How can a small helical protein grip a surface where aromatic rings and aliphatic side chains lie among charged and polar groups? Covering nonpolar atoms is favorable, but a polar group that loses its water needs a new partner. That is the chemical problem posed by this largely helical site on the flagellar protein FliJ from Stagnimonas aquatica.

Target sequence: MAADREVPQPGCPGWRGIWRKSGAAASAARPGSRHMTSPLPGLNRFEPLRQRAAGLEDQAAKLLAEALRRHAQAESRHAELCRYEAEYAERPLPETTGVNNLRHNAAFLARLREAVRFQTERLAGSVQEVDQARAHWLATHREVEKLDRLIAQTAQEARQKDARRQGREMDENAVRGYMARRLLAADGSA

Starting binder, a 92-residue minibinder: MSVPELMREVFRLQAEFNRLAAEAERRGREDPRSRELYDAADRLLGAIMLDMADVIASQDPRRVEEGLREMERRRDDLRRALREYEEEIRRA

Folding the sequences together gives this model.
């Protein structure tokens, strides 16, 4: 067993610098893609895919939140064990200690250090769980962003097509850019 | 009681035991009763220190709290064992 962490740095909560929780929390408050009761929210062909991808992102966000809670618990426990180890290290050693007392001290210290080592590994594992959950959430978030871009591109293309058609039909001049702009803003490919 | 407070109390009792053992040696207390009481206190101290390490290592805060209550009783047992040892080694 290689303790690559040389004497553990129990007062160093550097694990917090490895991940940032703001991204997951921010995305969890996204309003749904709820359409208005506008009369003709055209069915963008990507909208059902976006709704499914948003559901997957929500699931991933929940898993990330759970991993963050388990990490916070592991970090708190690790800090607690390190405090106990430090308390023992500051204890003055008795000068008249007999052999049996030296044996007791060694056994206690060995057991305590084993506990610290075990919890250090658990903490490292919890960081990996957060990293995996964050990577998974980021992938699902990017899929939602990709679909949002495709929806917007499709809406813009429909608006440009309608504008060229309306330009040739301006002599008929009925409904102008109001409906086209309204439909494009609401995904009106019509 | 907190875990650091319990640790300090147990280690203080360990130091007391060391002083009594040194005094017993100076008085030449090699009689069977003194050795018996020494062995009893020594076994109790060793068991308490290992149990304390196990309580500290527990992953469950409720088990830590229950273990602390058990260790308080064992600390009191050790205190009584040390008093009995002290009385024996100082008996004329």
């Amino acid at each position: 067993m290689a303790a690559d962490r040389e004497v553990p740095q129990p007062g160093c909560p550097g694990w917090r610098g490895i991940w940032r929780k703001s991204g997951a929390a921010a995305s969890a408050a996204r309003p749904g893609s709820r359409h208005m009761t506008s009369p003709l929210p055209g069915l963008n062909r990507f909208e059902p895919l976006r709704q499914r991808a948003a559901g997957l992102e929500d699931q991933a966000a929940k898993l990330l939140a759970e991993a963050l809670r388990r990490h916070a618990q592991a970090e708190s426990r690790h800090a607690e064990l390190c405090r106990y180890e430090a308390e023992y290290a500051e204890r003055p050693l008795p000068e008249t200690t007999g052999v049996n007392n030296l044996r007791h001290n060694a056994a206690f210290l060995a057991r305590l250090r084993e506990a610290v080592r075990f919890q250090t590994e658990r903490l490292a594992g919890s960081v990996q769980e957060v990293d995996q959950a964050r990577a998974h959430w980021l992938a699902t978030h990017r899929e939602v962003e990709k679909l949002d871009r495709l929806i917007a591109q499709t809406a813009q293309e429909a608006r440009q097509k309608d504008a060229r058609r309306q330009g040739r039909e301006m002599d008929e001049n009925a409904v102008r850019g109001y409906m086209a702009r309204r439909l494009l803003a609401a995904d009106g490919s019509a | 009681m907190s875990v650091p407070e319990l640790m300090r109390e147990v280690f203080r009792l360990q130091a007391e035991f060391n002083r009594l053992a040194a005094e017993a040696e100076r008085r030449g207390r090699e009689d069977p009763r003194s050795r018996e009481l020494y062995d009893a206190a020594d076994r109790l101290l060793g068991a308490i220190m290992l149990d304390m390490a196990d309580v500290i290592a527990s992953q469950d805060p409720r088990r830590v709290e229950e273990g602390l209550r058990e260790m308080e009783r064992r600390r009191d047992d050790l205190r009584r064992a040390l008093r009995e040892y002290e009385e024996e080694i100082r008996r004329a």

Every structure and effect described here comes from computational prediction, not from measurement. Each round makes substitutions in the baseline, the best binder so far, and is judged against it.

Problem: What happens when the binder's Phe11, in helix 1, changes to Leu and its Leu50, in helix 2, changes to Gly?

Solution: Predicted affinity falls, so neither is kept. Leu11 still lies against the target's Tyr88 and Arg91 but misses Phe108, which the ring reached. Gly50 gives up the target's Ala107 and only grazes Arg111, while the binder's Ile56 picks up the target's Leu81 and Leu112. Lost packing or glycine's poor helix propensity could be responsible.

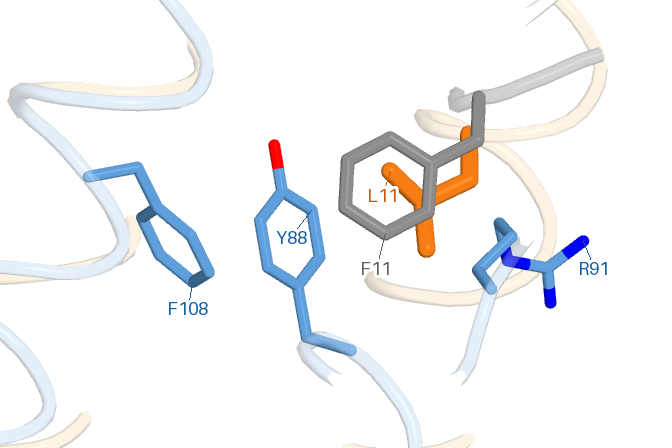
Phe11 to Leu beside Tyr88, Arg91 and Phe108, with the old side chain gray, the new one orange and target residues blue. Throughout, dashed lines are the polar contacts of just the one model drawn; the text counts only contacts that most of the models share.

Problem: How does the binder respond to Met49 to Ala, in helix 2?

Solution: It is predicted to bind far more weakly. Methionine rests against the target's His104, Asn105 and Phe108, whereas the alanine variant cannot be placed reliably. A methyl group probably cannot fill the space that the long, flexible chain occupies. Met49 stays.

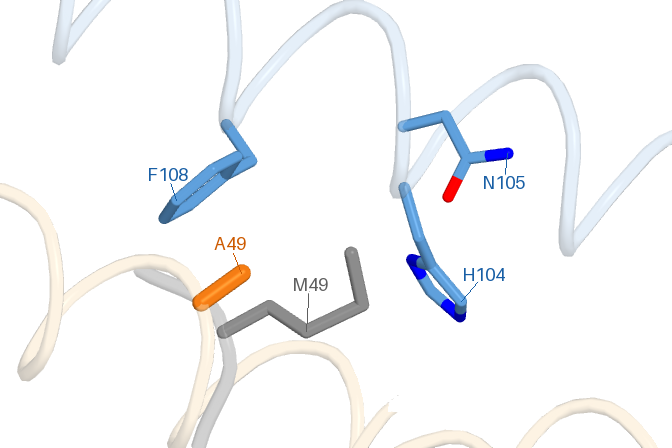
Met49 to Ala near the target's His104, Asn105 and Phe108, with the variant laid onto the baseline's pose.

Problem: What does Gln59 to Asp do in the loop after helix 2?

Solution: Predicted affinity is essentially unchanged. Glutamine hydrogen bonds to the target's Gln119 and Arg122, while aspartate forms salt bridges with Arg77 and Arg122. The new charge pairs may only repay the lost hydrogen bonds and the cost of shedding water. The baseline stands.

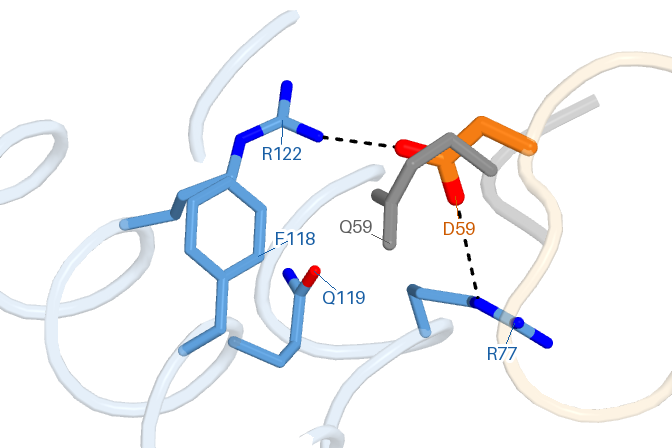
Gln59 to Asp with the target's Arg77, Phe118, Gln119 and Arg122.

Problem: What comes of Ala57 to Tyr, at the end of helix 2?

Solution: The variant is predicted to bind about as tightly as before. Alanine scarcely reaches the target's Arg77 and Ala115. Tyrosine lies against Arg111, Glu114 and Ala115 and hydrogen bonds to Glu114. However, the binder's Leu50 loses the target's Ala107, and its Gln59 loses Gln119. Gains and losses seem to cancel, and Ala57 remains.

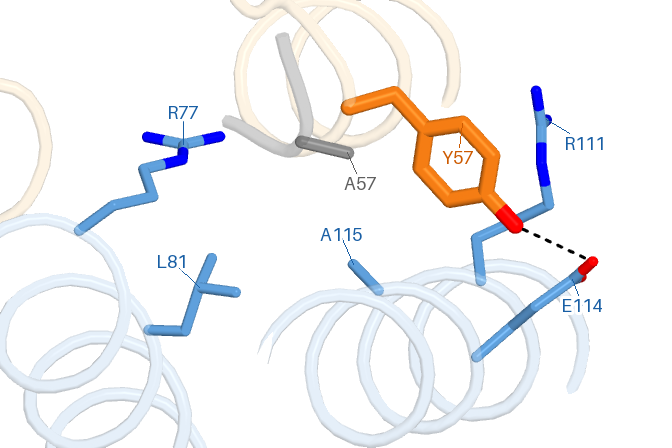
Ala57 to Tyr among the target's Arg77, Leu81, Arg111, Glu114 and Ala115.

Problem: What is the effect of Ala53 to Asp, also in helix 2?

Solution: Predicted affinity decreases sharply. Alanine's methyl group nestles against the target's Phe108 and Arg111, and with aspartate no dependable arrangement emerges. A nearby arginine might seem to invite an acid, but the carboxylate probably has to squeeze against an aromatic ring, away from water. Ala53 is retained.

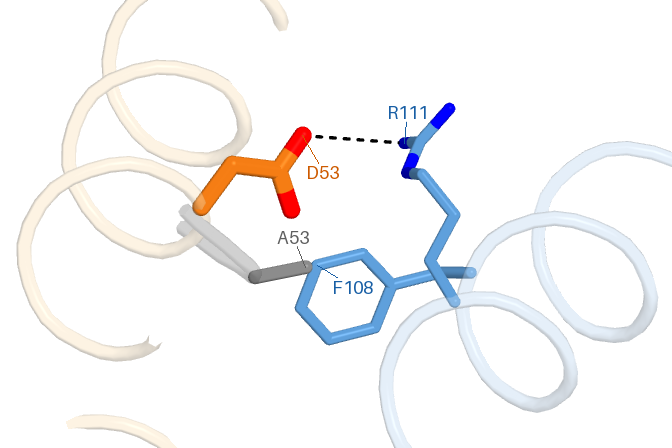
Ala53 to Asp beside the target's Phe108 and Arg111.

Problem: How do Leu50 to Ile and Ala53 to Phe act together?

Solution: This pair is predicted to bind much more weakly and is dropped. The original residues touch the target's Ala107, Phe108 and Arg111, but the variant's position is too uncertain to assign contacts. Crowding at position 53 would fit both this result and the aspartate result, although the isoleucine could contribute.

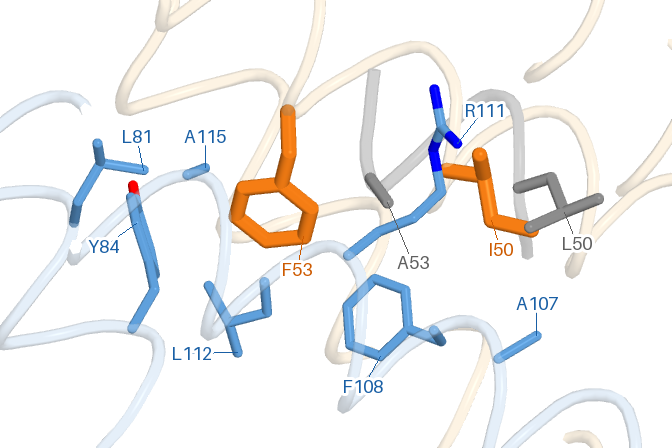
Leu50 to Ile and Ala53 to Phe, with target residues including Ala107, Phe108 and Arg111.

Problem: What follows from Arg8 to Lys, in helix 1?

Solution: Predicted affinity holds steady. Arginine forms a salt bridge with the target's Glu87, whereas lysine finds no lasting partner. The bridge apparently contributes little, as is common where water competes for both charges. The baseline keeps Arg8.

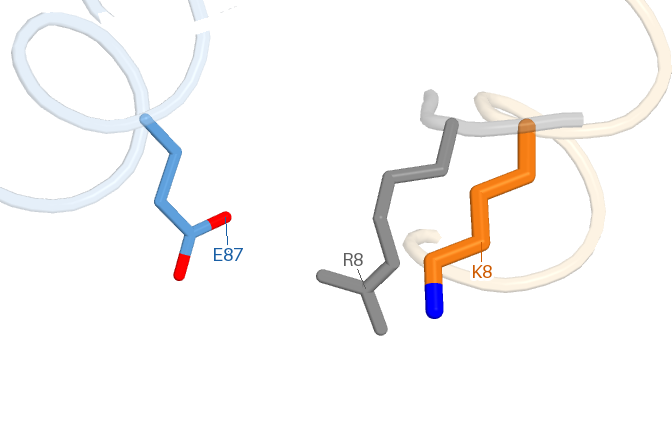
Arg8 to Lys near the target's Glu87.

Problem: How does the binder fare with Phe11 to Ser and, in the loop, Ser58 to Glu?

Solution: Predicted affinity rises, and both substitutions enter the baseline. Ser11 gives up the ring's packing against the target's Tyr88, Arg91 and Phe108, merely brushing Arg91. Glu58 keeps the backbone hydrogen bond that serine made to the target's Arg77, and the binder's Arg8 loses its bridge to Glu87. These contacts do not explain the gain, and neither substitution can be credited alone. The ring at position 11 does appear dispensable.

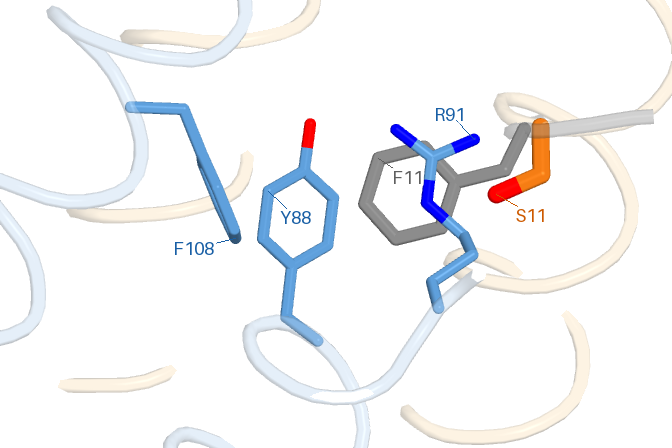
Phe11 to Ser beside the target's Tyr88, Arg91 and Phe108.

Problem: What do Gln14 to Pro and Asn18 to Tyr do in helix 1?

Solution: Predicted affinity falls steeply, and the pair is discarded. In the baseline, Gln14 hydrogen bonds to the target's Arg91 and Asn105, and Asn18 to Asn101. The variant has no trustworthy placement. Proline lacks the backbone NH that a helix needs, and tyrosine adds considerable bulk, so either could be disruptive.

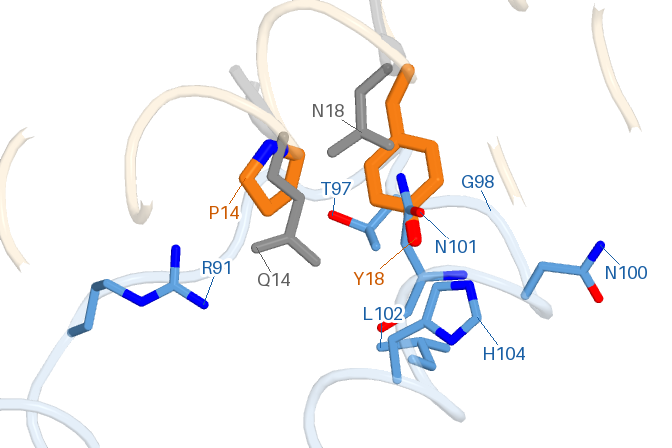
Gln14 to Pro and Asn18 to Tyr, laid onto the baseline's pose, near target residues including Arg91, Thr97 and Asn101.

Problem: What results from Met49 to Phe with Met52 to Leu, both in helix 2?

Solution: The binder is predicted to bind far more weakly, so both methionines stay. Phe49 keeps the target's His104 and Phe108 but loses Asn105. Leu52 touches Phe108 as methionine did, and the binder's Leu50 parts from the target's Ala107. Rigid or branched side chains may follow this surface less closely than methionine, though the two effects cannot be separated.

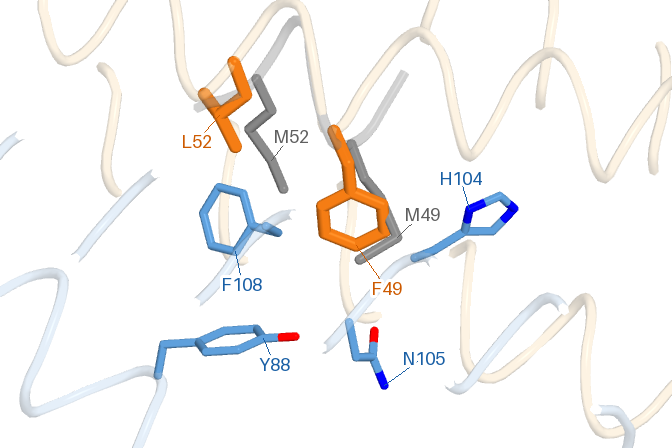
Met49 to Phe and Met52 to Leu with the target's Tyr88, His104, Asn105 and Phe108.

Problem: How does Leu45 to Trp, in helix 2, affect the design?

Solution: There is a large decrease in predicted affinity. Both side chains lean on the target's His104, but with tryptophan present the binder's Met49 loses His104 and touches Tyr88. The bulky indole seems to disturb its neighbor's fit. Leu45 remains.

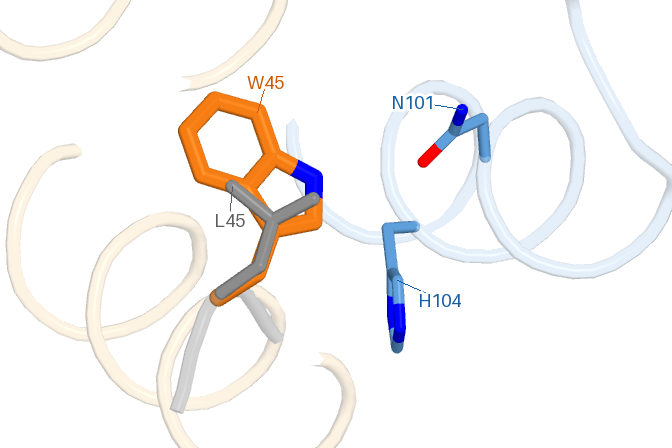
Leu45 to Trp beside the target's Asn101 and His104.

Problem: What happens with Gln14 to Asn and Phe17 to Ser, in helix 1?

Solution: Predicted affinity again falls a long way, leaving the baseline intact. Gln14 bonds to the target's Arg91 and Asn105, and Phe17 lightly touches Asn101, but the variant's contacts cannot be established. Asparagine may be too short to place its amide correctly, and losing the phenyl ring could also loosen the binder's own packing.

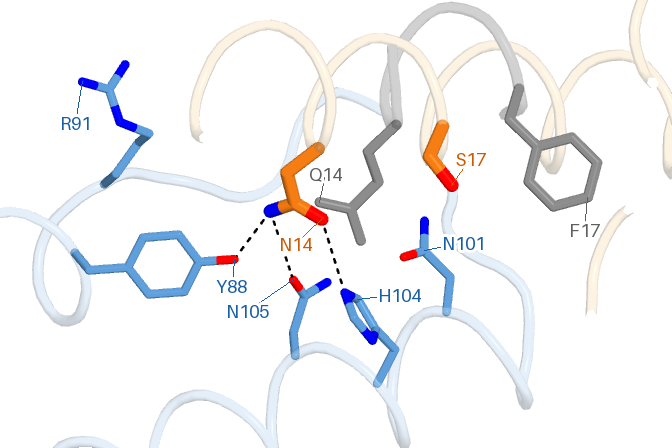
Gln14 to Asn and Phe17 to Ser near the target's Tyr88, Arg91, Asn101, His104 and Asn105.

Problem: What is the outcome of Leu45 to Phe combined with Ala53 to Lys?

Solution: Much weaker binding is predicted, and neither is adopted. Leu45 normally meets the target's His104, and Ala53 its Phe108 and Arg111, but this variant settles into no clear arrangement. Both positions grow larger, and lysine would bring positive charge near Arg111. Either could account for the loss.

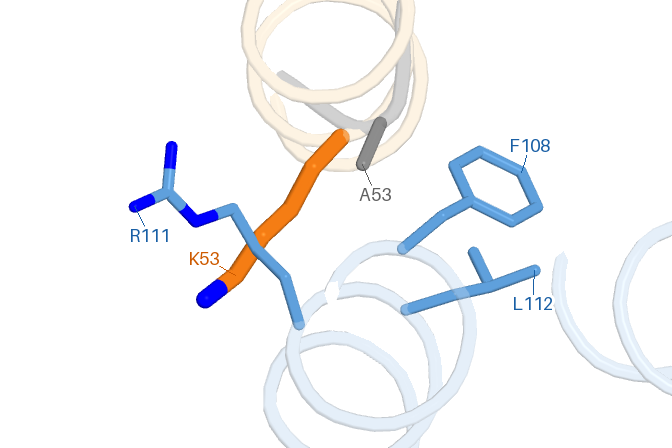
Ala53 to Lys, laid onto the baseline's pose, beside the target's Phe108, Arg111 and Leu112.

Problem: What does Asn18 to Ile do in helix 1?

Solution: The variant is predicted to bind more tightly and becomes the baseline. Asparagine's hydrogen bond to the target's Asn101 gives way to packing against Pro94, Thr97 and Asn101. The binder's Ala22 now meets the target's Thr96, and its Ser11 packs against and hydrogen bonds to Arg91. Proline and threonine offer nonpolar carbon despite the polar surroundings, and covering it probably helps seat helix 1.

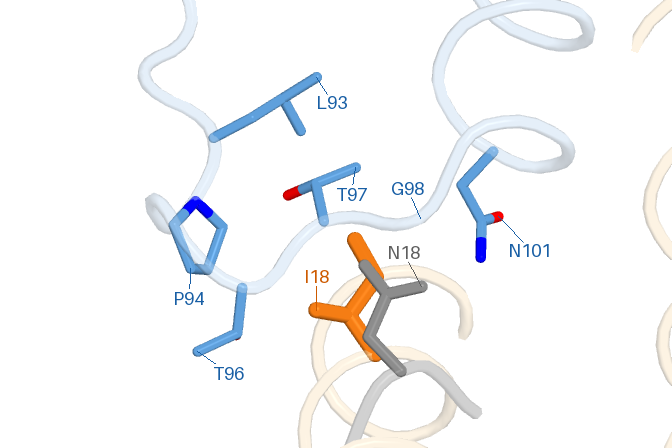
Asn18 to Ile with target residues including Pro94, Thr96, Thr97 and Asn101.

Problem: How do Gln14 to His and Met49 to Leu behave together?

Solution: Predicted affinity decreases greatly, so both are set aside. The binder shifts on the target. Gln14 had hydrogen bonded to the target's Arg91, Asn101 and Asn105, whereas histidine bonds to Arg91 and His104 and packs against Tyr88, Arg91 and Phe108. Met49 had spanned the target's Tyr88, His104, Asn105 and Phe108, but leucine retains only Phe108. The new contacts apparently cannot replace the old fit, whichever substitution causes the shift.

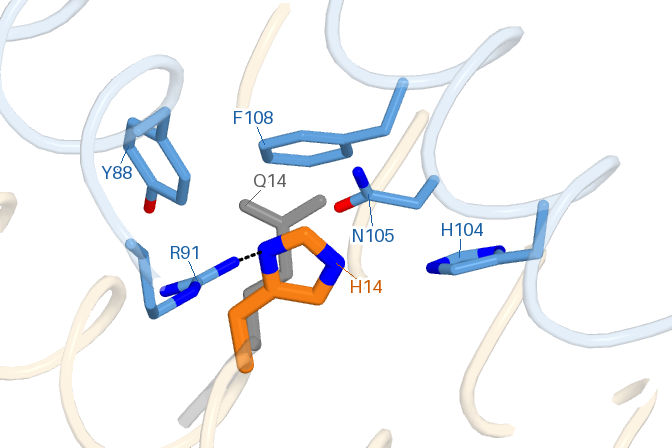
Gln14 to His, with the old binder laid onto the new pose, among the target's Tyr88, Arg91, His104, Asn105 and Phe108.

Problem: What comes of Leu45 to Val with Leu50 to Ile?

Solution: Predicted affinity stays about level, and the baseline is unchanged. Val45 still touches the target's His104, while Ile50 keeps Ala107 and adds Arg111. Modest aliphatic side chains seem acceptable at both positions, which suggests that Phe53 was the trouble in the earlier pairing with Ile50.

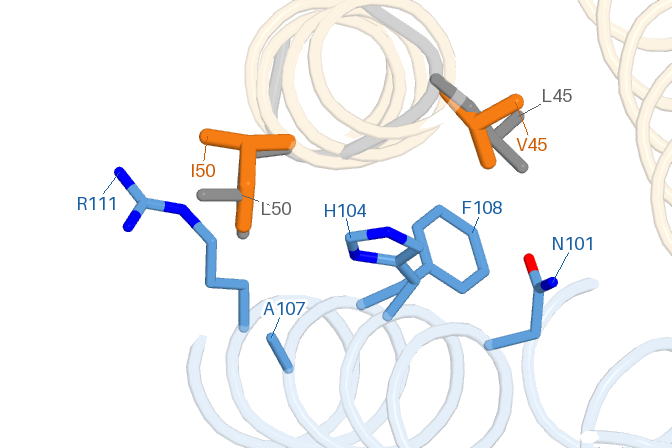
Leu45 to Val and Leu50 to Ile with the target's Asn101, His104, Ala107, Phe108 and Arg111.

The best design carries Phe11 to Ser, Asn18 to Ile and Ser58 to Glu. It is predicted to bind far more tightly than the starting binder, and its interface is modelled with confidence.

Final binder: MSVPELMREVSRLQAEFIRLAAEAERRGREDPRSRELYDAADRLLGAIMLDMADVIAEQDPRRVEEGLREMERRRDDLRRALREYEEEIRRA

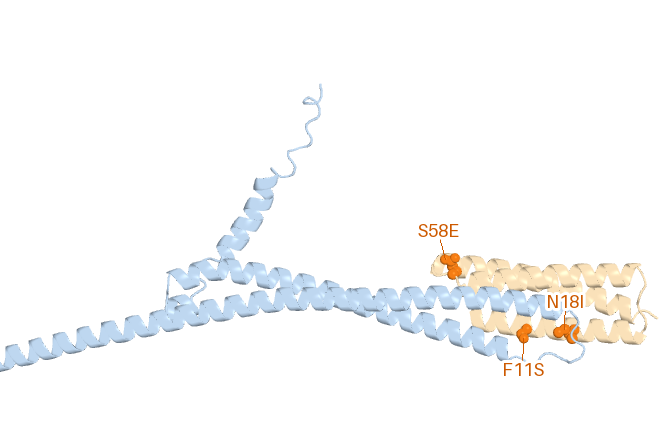
The final complex, with the target pale blue, the binder pale orange and side chains that differ from the start as orange spheres.

The predictions favor a close, nonpolar fit of helix 2 against the target's His104, Phe108 and Arg111. That means flexible methionine at binder position 49, small alanine at 53, and modest aliphatic residues at 45 and 50. On helix 1, they favor isoleucine at 18 against the target's Pro94, Thr97 and Asn101. They also support keeping glutamine at 14 for Arg91, Asn101 and Asn105, although it is only ever replaced alongside another residue. Ser11 and Glu58 are favored as a pair.

Around this core, the binder's Asp42 hydrogen bonds to the target's Asn100 and His104, its Asp54 pairs with Arg111, and its Ile56 packs against Tyr84, Phe108 and Leu112, though none of these is varied. The substitutions tried at binder positions 8, 57 and 59 barely alter predicted affinity. The predictions argue against bulk or charge at 53, large aromatic rings at 45, and shortening or stiffening the side chain at 49.